# Mutating a nanobody against a HigA family antidote protein

The target was a HigA family addiction module antidote protein from unclassified Acidobacteriota, and the binder was a 122-residue nanobody (VHH). All structures were computer models, and all binding outcomes were predictions drawn from them rather than measurements.

Target sequence: MAKAVTDPIHPGEILLEEFLKTYTPPVSQTDAADRLGWTFVRLNQFVNGKRAVTAANAIALGELTGTSPEFWMNLQVRHDLRMAQRNRERRGVPKVRSLVKKRPAPAQVVR

Starting design: QVQLQESGGGLVQAGGSLRLSCAASGNISGIKSMGWYRQAPGKEREFVASISRRGITDYADSVKGRFTISRDNAKNTVYLQMNSLKPEDTAVYYCAVSKRPLTHHEPDDAYWGQGTQVTVSS

This is the structural model for those sequences.
Amino acid sequence: MAKAVTDPIHPGEILLEEFLKTYTPPVSQTDAADRLGWTFVRLNQFVNGKRAVTAANAIALGELTGTSPEFWMNLQVRHDLRMAQRNRERRGVPKVRSLVKKRPAPAQVVR
Amino acid sequence: QVQLQESGGGLVQAGGSLRLSCAASGNISGIKSMGWYRQAPGKEREFVASISRRGITDYADSVKGRFTISRDNAKNTVYLQMNSLKPEDTAVYYCAVSKRPLTHHEPDDAYWGQGTQVTVSS
């Protein structure tokens, strides 16, 4: 069974759970903030999902973790799109009328 | 405890394509990331591409736009589609899997495949 379409993981959770906590010894949030040139509060807000990845901080996160800036930006995009989709579903937002004409349904392969 | 079965390497002319596969089996429940590193003669092993269980990808700058990583979580298999191959892509390609994100620095906690040779002739 595929995992149900779940809550999107905030990039801050990825930093905390997949990077900082997985070193031996674990890297503290204080150490990570110091390396980034951020206050502890700023880093703590990020790992708790209260701040977004931006292009500038994606570069810094990439340098910190040995990943590309795109890795962090893509995590943010995925999170934000998933949150927006769930909000639209919960609110019952009507589908926007497309400028593109509907294509015929592809032929169904019967097996 | 993790077994990796690689396939898909070979000899190809510049501009050509190859598709690498790597299937993981054994004690794989904790594996979060899969990817490839490569090593050309006389060079250090370098990062090529990675993909997380959730489908988040990363690529080395040298392969962006030409290589595409994908995975099939049901088969625990990672694929590397390599297009527009250049002679400088010639290397042994190693599959890597890890409980941690695969990064541009060679991981010390990864399980490694045996390597498959990719040779790109001009």

Residues are numbered sequentially along each chain, without an antibody numbering scheme.

The starting design sat on the target mainly through CDR2 and CDR3. In CDR2, Arg54 touched target Ile9 and made a backbone hydrogen bond to target Arg78. Binder Ile56 lay against target Phe71, Leu75 and Arg78, while binder Asp58 hydrogen-bonded to target Ser68. Framework Lys64 formed a salt bridge with target Glu70.

In CDR3, Arg100 and Pro101 covered target Glu18, Phe19, Thr22 and Tyr23. Binder Thr103 and His104 followed the target loop from Gly66 to Ser68. Each variant was built on, and compared with, the best design so far, called the template.

## 1. Thr57 to Ala and Asp58 to Gly

Benchmarked against the template, the variant carrying Thr57 to Ala and Asp58 to Gly in CDR2 ranked far lower for predicted binding. No reliable complex emerged.

Thr57 had only grazed target Phe71, whereas Asp58 had rested on that ring and hydrogen-bonded to both the side chain and backbone of target Ser68. Glycine has no side chain to make those bonds, which was the likelier problem, though the mutations were not separated.

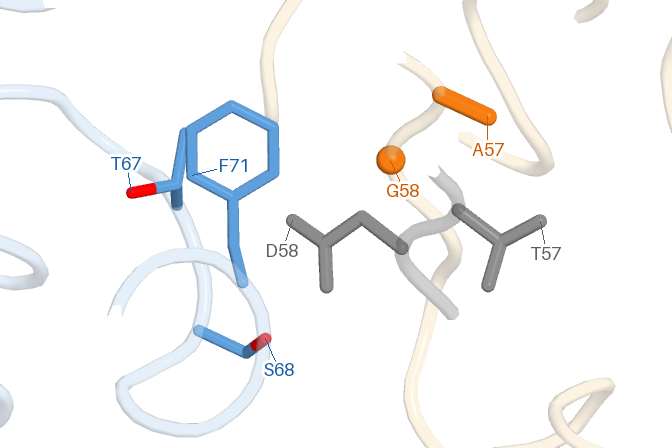
Asp58 to Gly and Thr57 to Ala near target Thr67, Ser68 and Phe71, with old side chains in gray, new ones in orange and target residues in blue. Only one of the repeated predictions is pictured each time, with dashes for its possible hydrogen bonds; the text follows the consensus of the predictions, so the two can differ.

## 2. Ile56 to Val and Arg100 to Ile

With Ile56 to Val in CDR2 and Arg100 to Ile in CDR3, the variant was predicted to be a far worse binder than the template. Its position on the target was unresolved.

Valine shortened the side chain that had reached target Phe71, Leu75 and Arg78. Isoleucine could not reproduce the side-chain hydrogen bonding available to Arg100, which had bonded to target Thr22 and leaned on Tyr23. Either change could have been responsible.

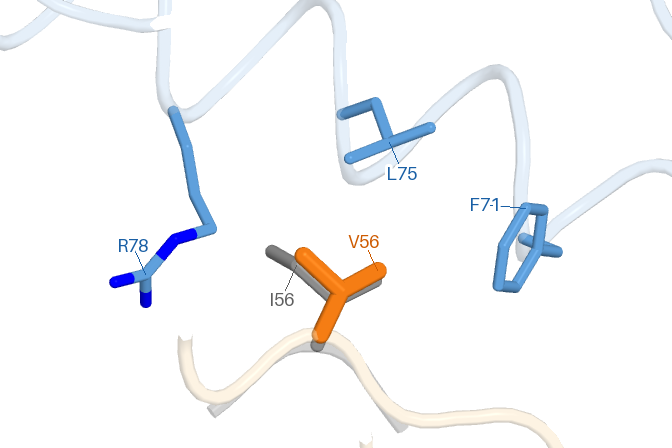
Ile56 to Val beside target Phe71, Leu75 and Arg78.

## 3. Ile56 to Asp and Thr103 to Tyr

In the model, Ile56 to Asp with Thr103 to Tyr appeared to leave the binder much worse at binding the target, with no dependable placement.

Aspartate brought a charge to the largely hydrophobic surface Ile56 had covered, an unfavorable trade even with target Arg78 nearby. In CDR3, tyrosine put a bulky ring where threonine had fitted against target Gly66. Both were plausible liabilities.

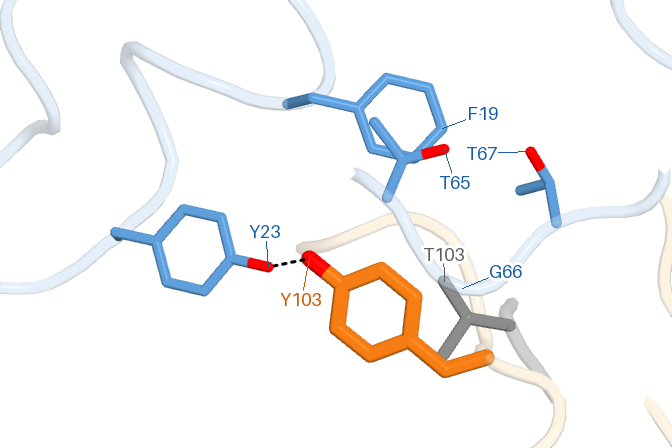
Thr103 to Tyr with target Phe19, Tyr23, Thr65, Gly66 and Thr67.

## 4. Ile56 to Leu and Asp58 to Ser

On combining Ile56 to Leu with Asp58 to Ser, predicted binding deteriorated sharply versus the template. The model could not settle on a complex.

Leucine kept the hydrophobic character of Ile56 but presented a different shape to target Phe71 and Leu75. Serine can hydrogen-bond, but it is shorter than aspartate and may have been unable to engage target Ser68 in the same way. Their individual effects remained unknown.

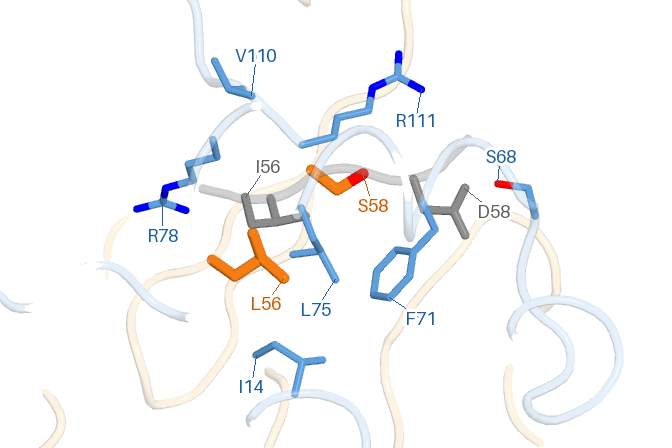
Ile56 to Leu and Asp58 to Ser with target Ile14, Ser68, Phe71, Leu75, Arg78, Val110 and Arg111.

## 5. Asp58 to Glu

The single mutation Asp58 to Glu was classed as strongly affinity-reducing in the prediction, and it yielded no trustworthy binding mode.

Glutamate kept the negative charge and added just one methylene. This suggested that charge alone was insufficient, and that aspartate's length was what let it bond to target Ser68 while lying against Phe71. The same reading fitted the earlier glycine and serine variants.

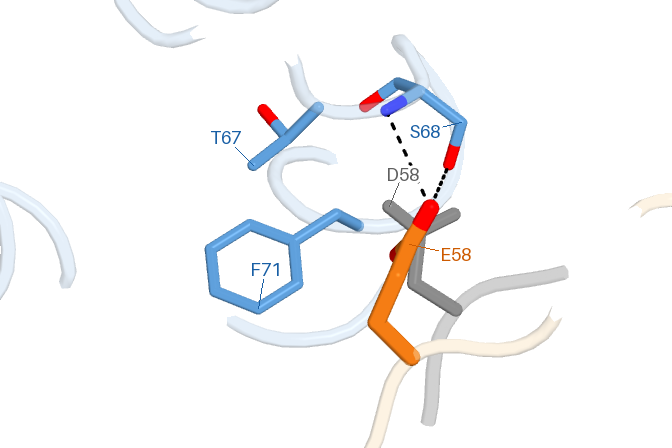
Asp58 to Glu next to target Thr67, Ser68 and Phe71.

## 6. Ile56 to Met and His104 to Glu

Computationally, the binder carrying Ile56 to Met and His104 to Glu bound favorably compared with the template. It became the new template.

Met56 kept the contact with target Leu75 and reached Ile14, giving up Phe71 and Arg78. A long, flexible, nonpolar side chain may have suited this patch better than a branched one.

Glu104 lost histidine's packing on target Thr67 and Ser68 but retained the backbone-to-backbone hydrogen bond with Gly66. Alongside it, binder Thr103 gained contact with target Thr67, and binder His105 with target Gly66. Neither mutation could be credited alone.

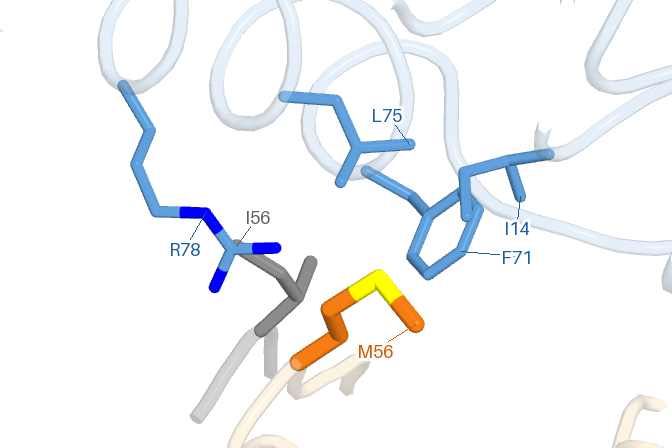
Ile56 to Met among target Ile14, Phe71, Leu75 and Arg78.

## 7. Thr57 to Pro

Set against the template, the Thr57 to Pro variant ranked lower for predicted binding and was not kept.

Both residues only brushed target Phe71, so the contacts did not explain the decline. Proline restricts the backbone and removes an amide hydrogen, which might have disturbed the neighboring Met56 and Asp58.

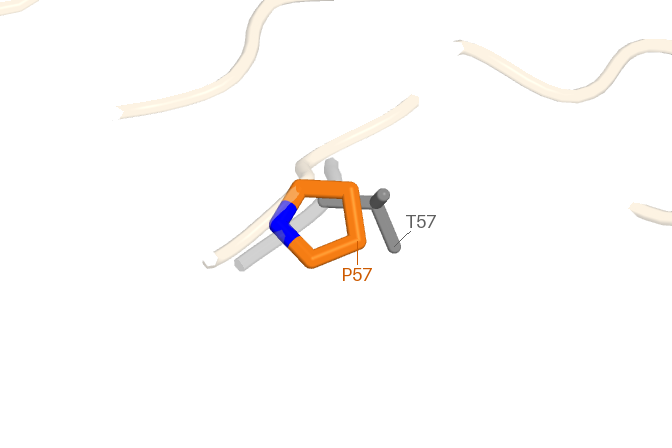
Thr57 to Pro, with no target residue near enough to be drawn.

## 8. Arg54 to Val and Arg100 to Leu

The variant with Arg54 to Val and Arg100 to Leu was modeled as a far worse binder than the template. It could not be placed on the target with confidence.

In the template, Arg54 had touched target Ile9 and Arg100 had touched target Thr22. Both replacements were shorter and uncharged. Lost reach, or lost positive charge near the target's acidic Glu17 and Glu18, could have mattered.

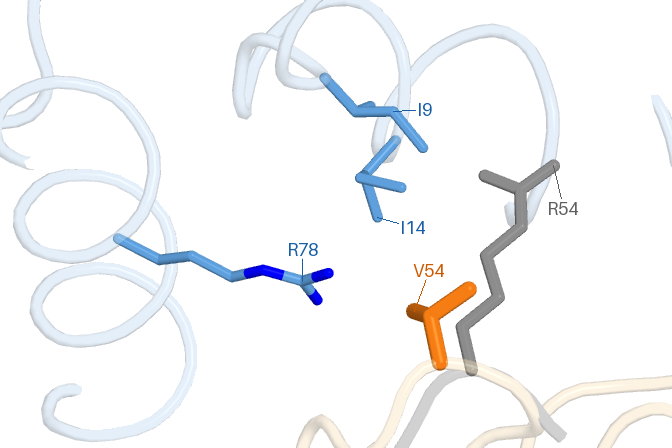
Arg54 to Val with target Ile9, Ile14 and Arg78.

## 9. Pro101 to Ile

In this model, Pro101 to Ile in CDR3 appeared to leave the binder better at binding the target. The mutation was carried forward.

Proline had contacted target Glu18 and Phe19, whereas isoleucine packed on Phe19 only. Elsewhere, binder Met56 added target Phe71 to its contacts. Isoleucine may have offered the aromatic ring a better hydrophobic partner, or freed the loop to seat the whole binder more snugly.

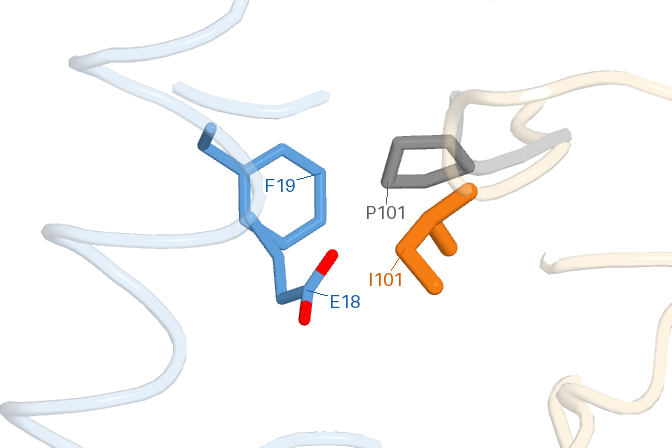
Pro101 to Ile beside target Glu18 and Phe19.

## 10. Met56 to Gln

With Met56 to Gln, computed binding fell relative to the template, so methionine stayed.

Glutamine still touched target Phe71 and Leu75 but lost Ile14. The two side chains have similar lengths, so the result pointed to polarity: an amide probably suited this hydrophobic surface less well than methionine's thioether.

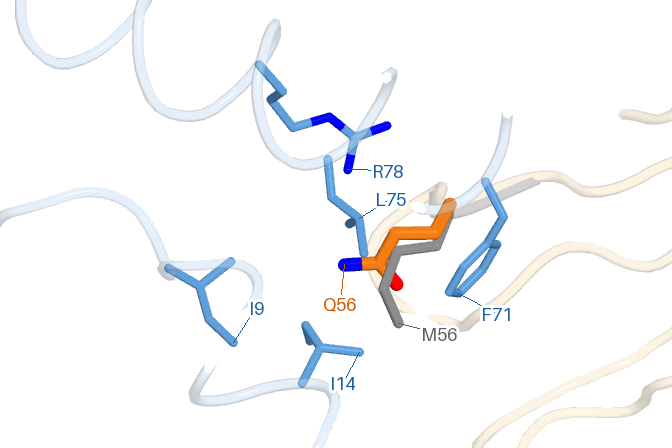
Met56 to Gln with target Ile9, Ile14, Phe71, Leu75 and Arg78.

## 11. Met56 to Leu and Thr103 to Leu

Together, Met56 to Leu and Thr103 to Leu were predicted to reduce affinity greatly, and the nanobody adopted a different pose.

Leu56 contacted target Ile9 and Leu75 in place of methionine's Ile14, Phe71 and Leu75. Thr103 had nestled against target Phe19, Gly66 and Thr67, but Leu103 made no consistent contact. Either leucine might have caused the shift, and hydrophobicity alone evidently did not preserve the fit.

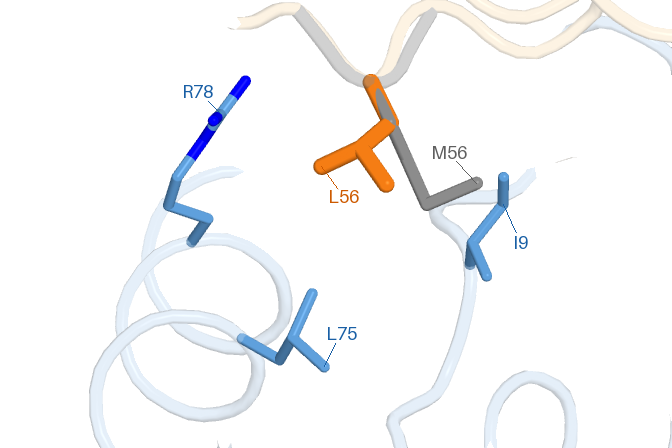
Met56 to Leu with target Ile9, Leu75 and Arg78, the old binder laid onto the new pose.

## 12. Thr57 to Asp and Thr103 to Gln

Computationally, the binder carrying Thr57 to Asp and Thr103 to Gln bound very unfavorably compared with the template. No convincing complex formed.

Aspartate added a negative charge beside binder Asp58, at a position with little target contact. Glutamine was polar like threonine but longer, and may not have fitted against target Phe19, Gly66 and Thr67. The pairing left the cause open.

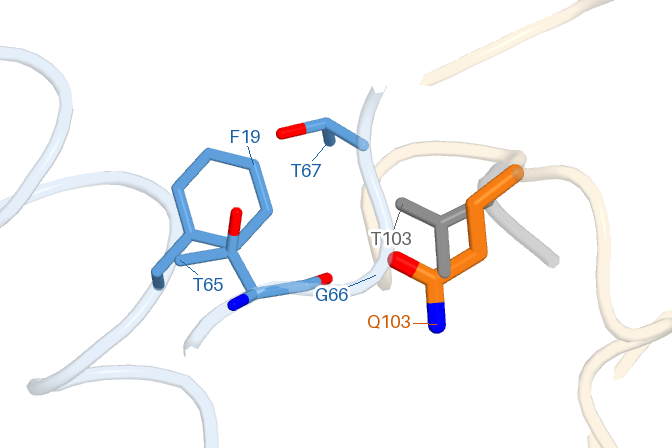
Thr103 to Gln near target Phe19, Thr65, Gly66 and Thr67.

## 13. Thr103 to Ile

Benchmarked against the template, Thr103 to Ile alone ranked far lower for predicted binding and gave no reliable pose.

Isoleucine kept threonine's branching but replaced its hydroxyl with an ethyl group. Tyrosine, leucine and glutamine were also larger than threonine, so tight space against target Phe19 and the Gly66 loop was a consistent explanation. A role for the hydroxyl could not be excluded.

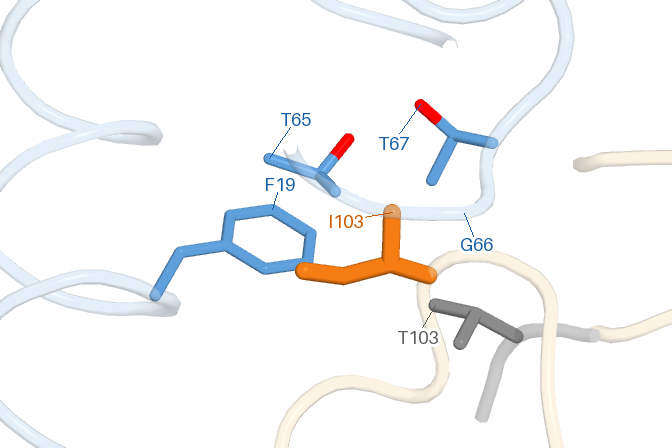
Thr103 to Ile with target Phe19, Thr65, Gly66 and Thr67, the variant laid onto the earlier design's pose.

## 14. Met56 to Val and Ile101 to His

With Met56 to Val and Ile101 to His, the variant was expected to be a much worse binder than the template. Its docking was uncertain.

Valine was probably too short to span target Ile14, Phe71 and Leu75 as methionine had. Histidine placed a polar ring where isoleucine had met target Phe19. Two hydrophobic contact sites changed at once, so neither could be singled out.

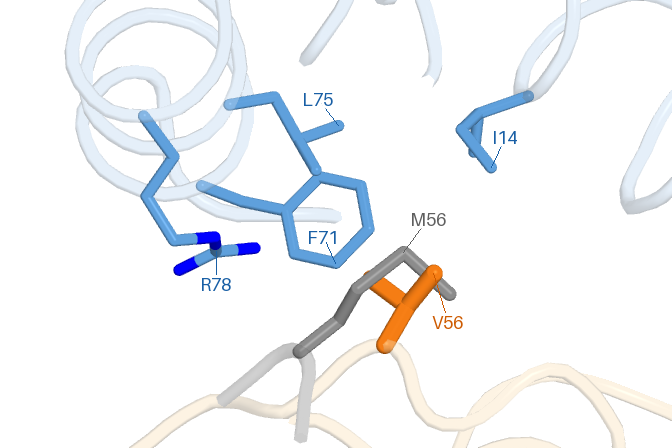
Met56 to Val facing target Ile14, Phe71, Leu75 and Arg78.

## 15. Thr103 to Leu and Glu104 to Gln

In the model, Thr103 to Leu with Glu104 to Gln appeared to leave the binder far worse at binding the target, without a well-defined complex.

Glu104 had held target Gly66 through a backbone hydrogen bond, which glutamine could in principle also make. Suspicion therefore fell on leucine, which again enlarged the side chain facing target Phe19, Gly66 and Thr67.

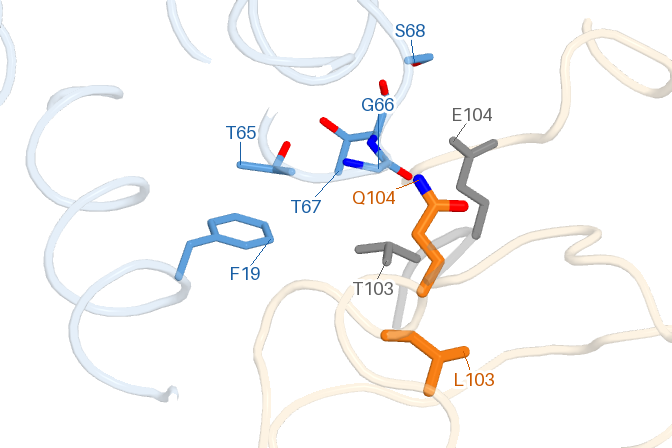
Thr103 to Leu and Glu104 to Gln with target Phe19, Thr65, Gly66, Thr67 and Ser68, the variant laid onto the earlier design's pose.

## 16. Lys32 to Arg and Glu104 to Gln

With Lys32 to Arg in CDR1 and Glu104 to Gln in CDR3, predicted binding improved over the template. Both mutations were kept.

Arg32 preserved lysine's salt bridge with target Glu18 and added packing on Thr22, plausibly through its broader guanidinium group. Gln104 kept the backbone bond and packing with target Gly66. The gain could not be assigned to one mutation, but glutamine was clearly tolerated here, further implicating Leu103 in the previous variant.

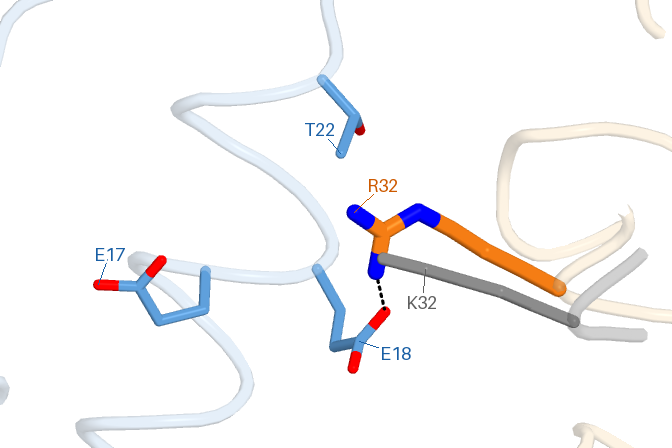
Lys32 to Arg beside target Glu17, Glu18 and Thr22.

## The final design

Variant 16 was the best overall, with a confidently modeled interface and far better predicted binding than the start. It carried Lys32 to Arg, Ile56 to Met, Pro101 to Ile and His104 to Gln, the last by way of glutamate.

Final design: QVQLQESGGGLVQAGGSLRLSCAASGNISGIRSMGWYRQAPGKEREFVASISRRGMTDYADSVKGRFTISRDNAKNTVYLQMNSLKPEDTAVYYCAVSKRILTQHEPDDAYWGQGTQVTVSS

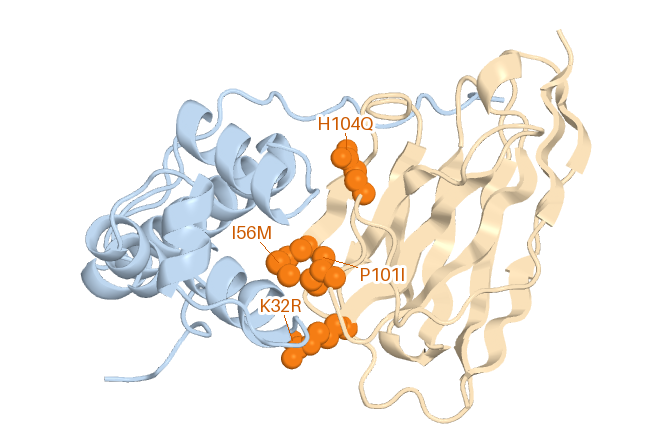
The whole final complex, with the target in pale blue, the binder in pale orange and side chains that differ from the start as orange spheres.

## What this target wants from a binder

The predictions favored hydrophobic side chains of the right shape at two binder positions: a long, flexible methionine at 56 across target Ile14, Phe71 and Leu75, and isoleucine at 101 against target Phe19. Along the target's Gly66 to Ser68 loop, they favored a precise fit from binder Asp58 and the compact Thr103. Position 104 bonded through its backbone and accepted histidine, glutamate or glutamine.

Positive residues bordered these sites. Binder Arg32 and Arg54 formed salt bridges with target Glu18, and binder Arg100 lay on target Thr22 and hydrogen-bonded to Tyr23. Binder Lys64 paired with target Glu70, although binder Asp61 left an untested like-charge contact there.

Single mutations in the models argued against lengthening Asp58, enlarging Thr103, making position 56 polar or placing proline at 57. Valine or leucine at 56, and aliphatic replacements for Arg54 or Arg100, also appeared only in variants with poor predicted binding, but always alongside a second mutation.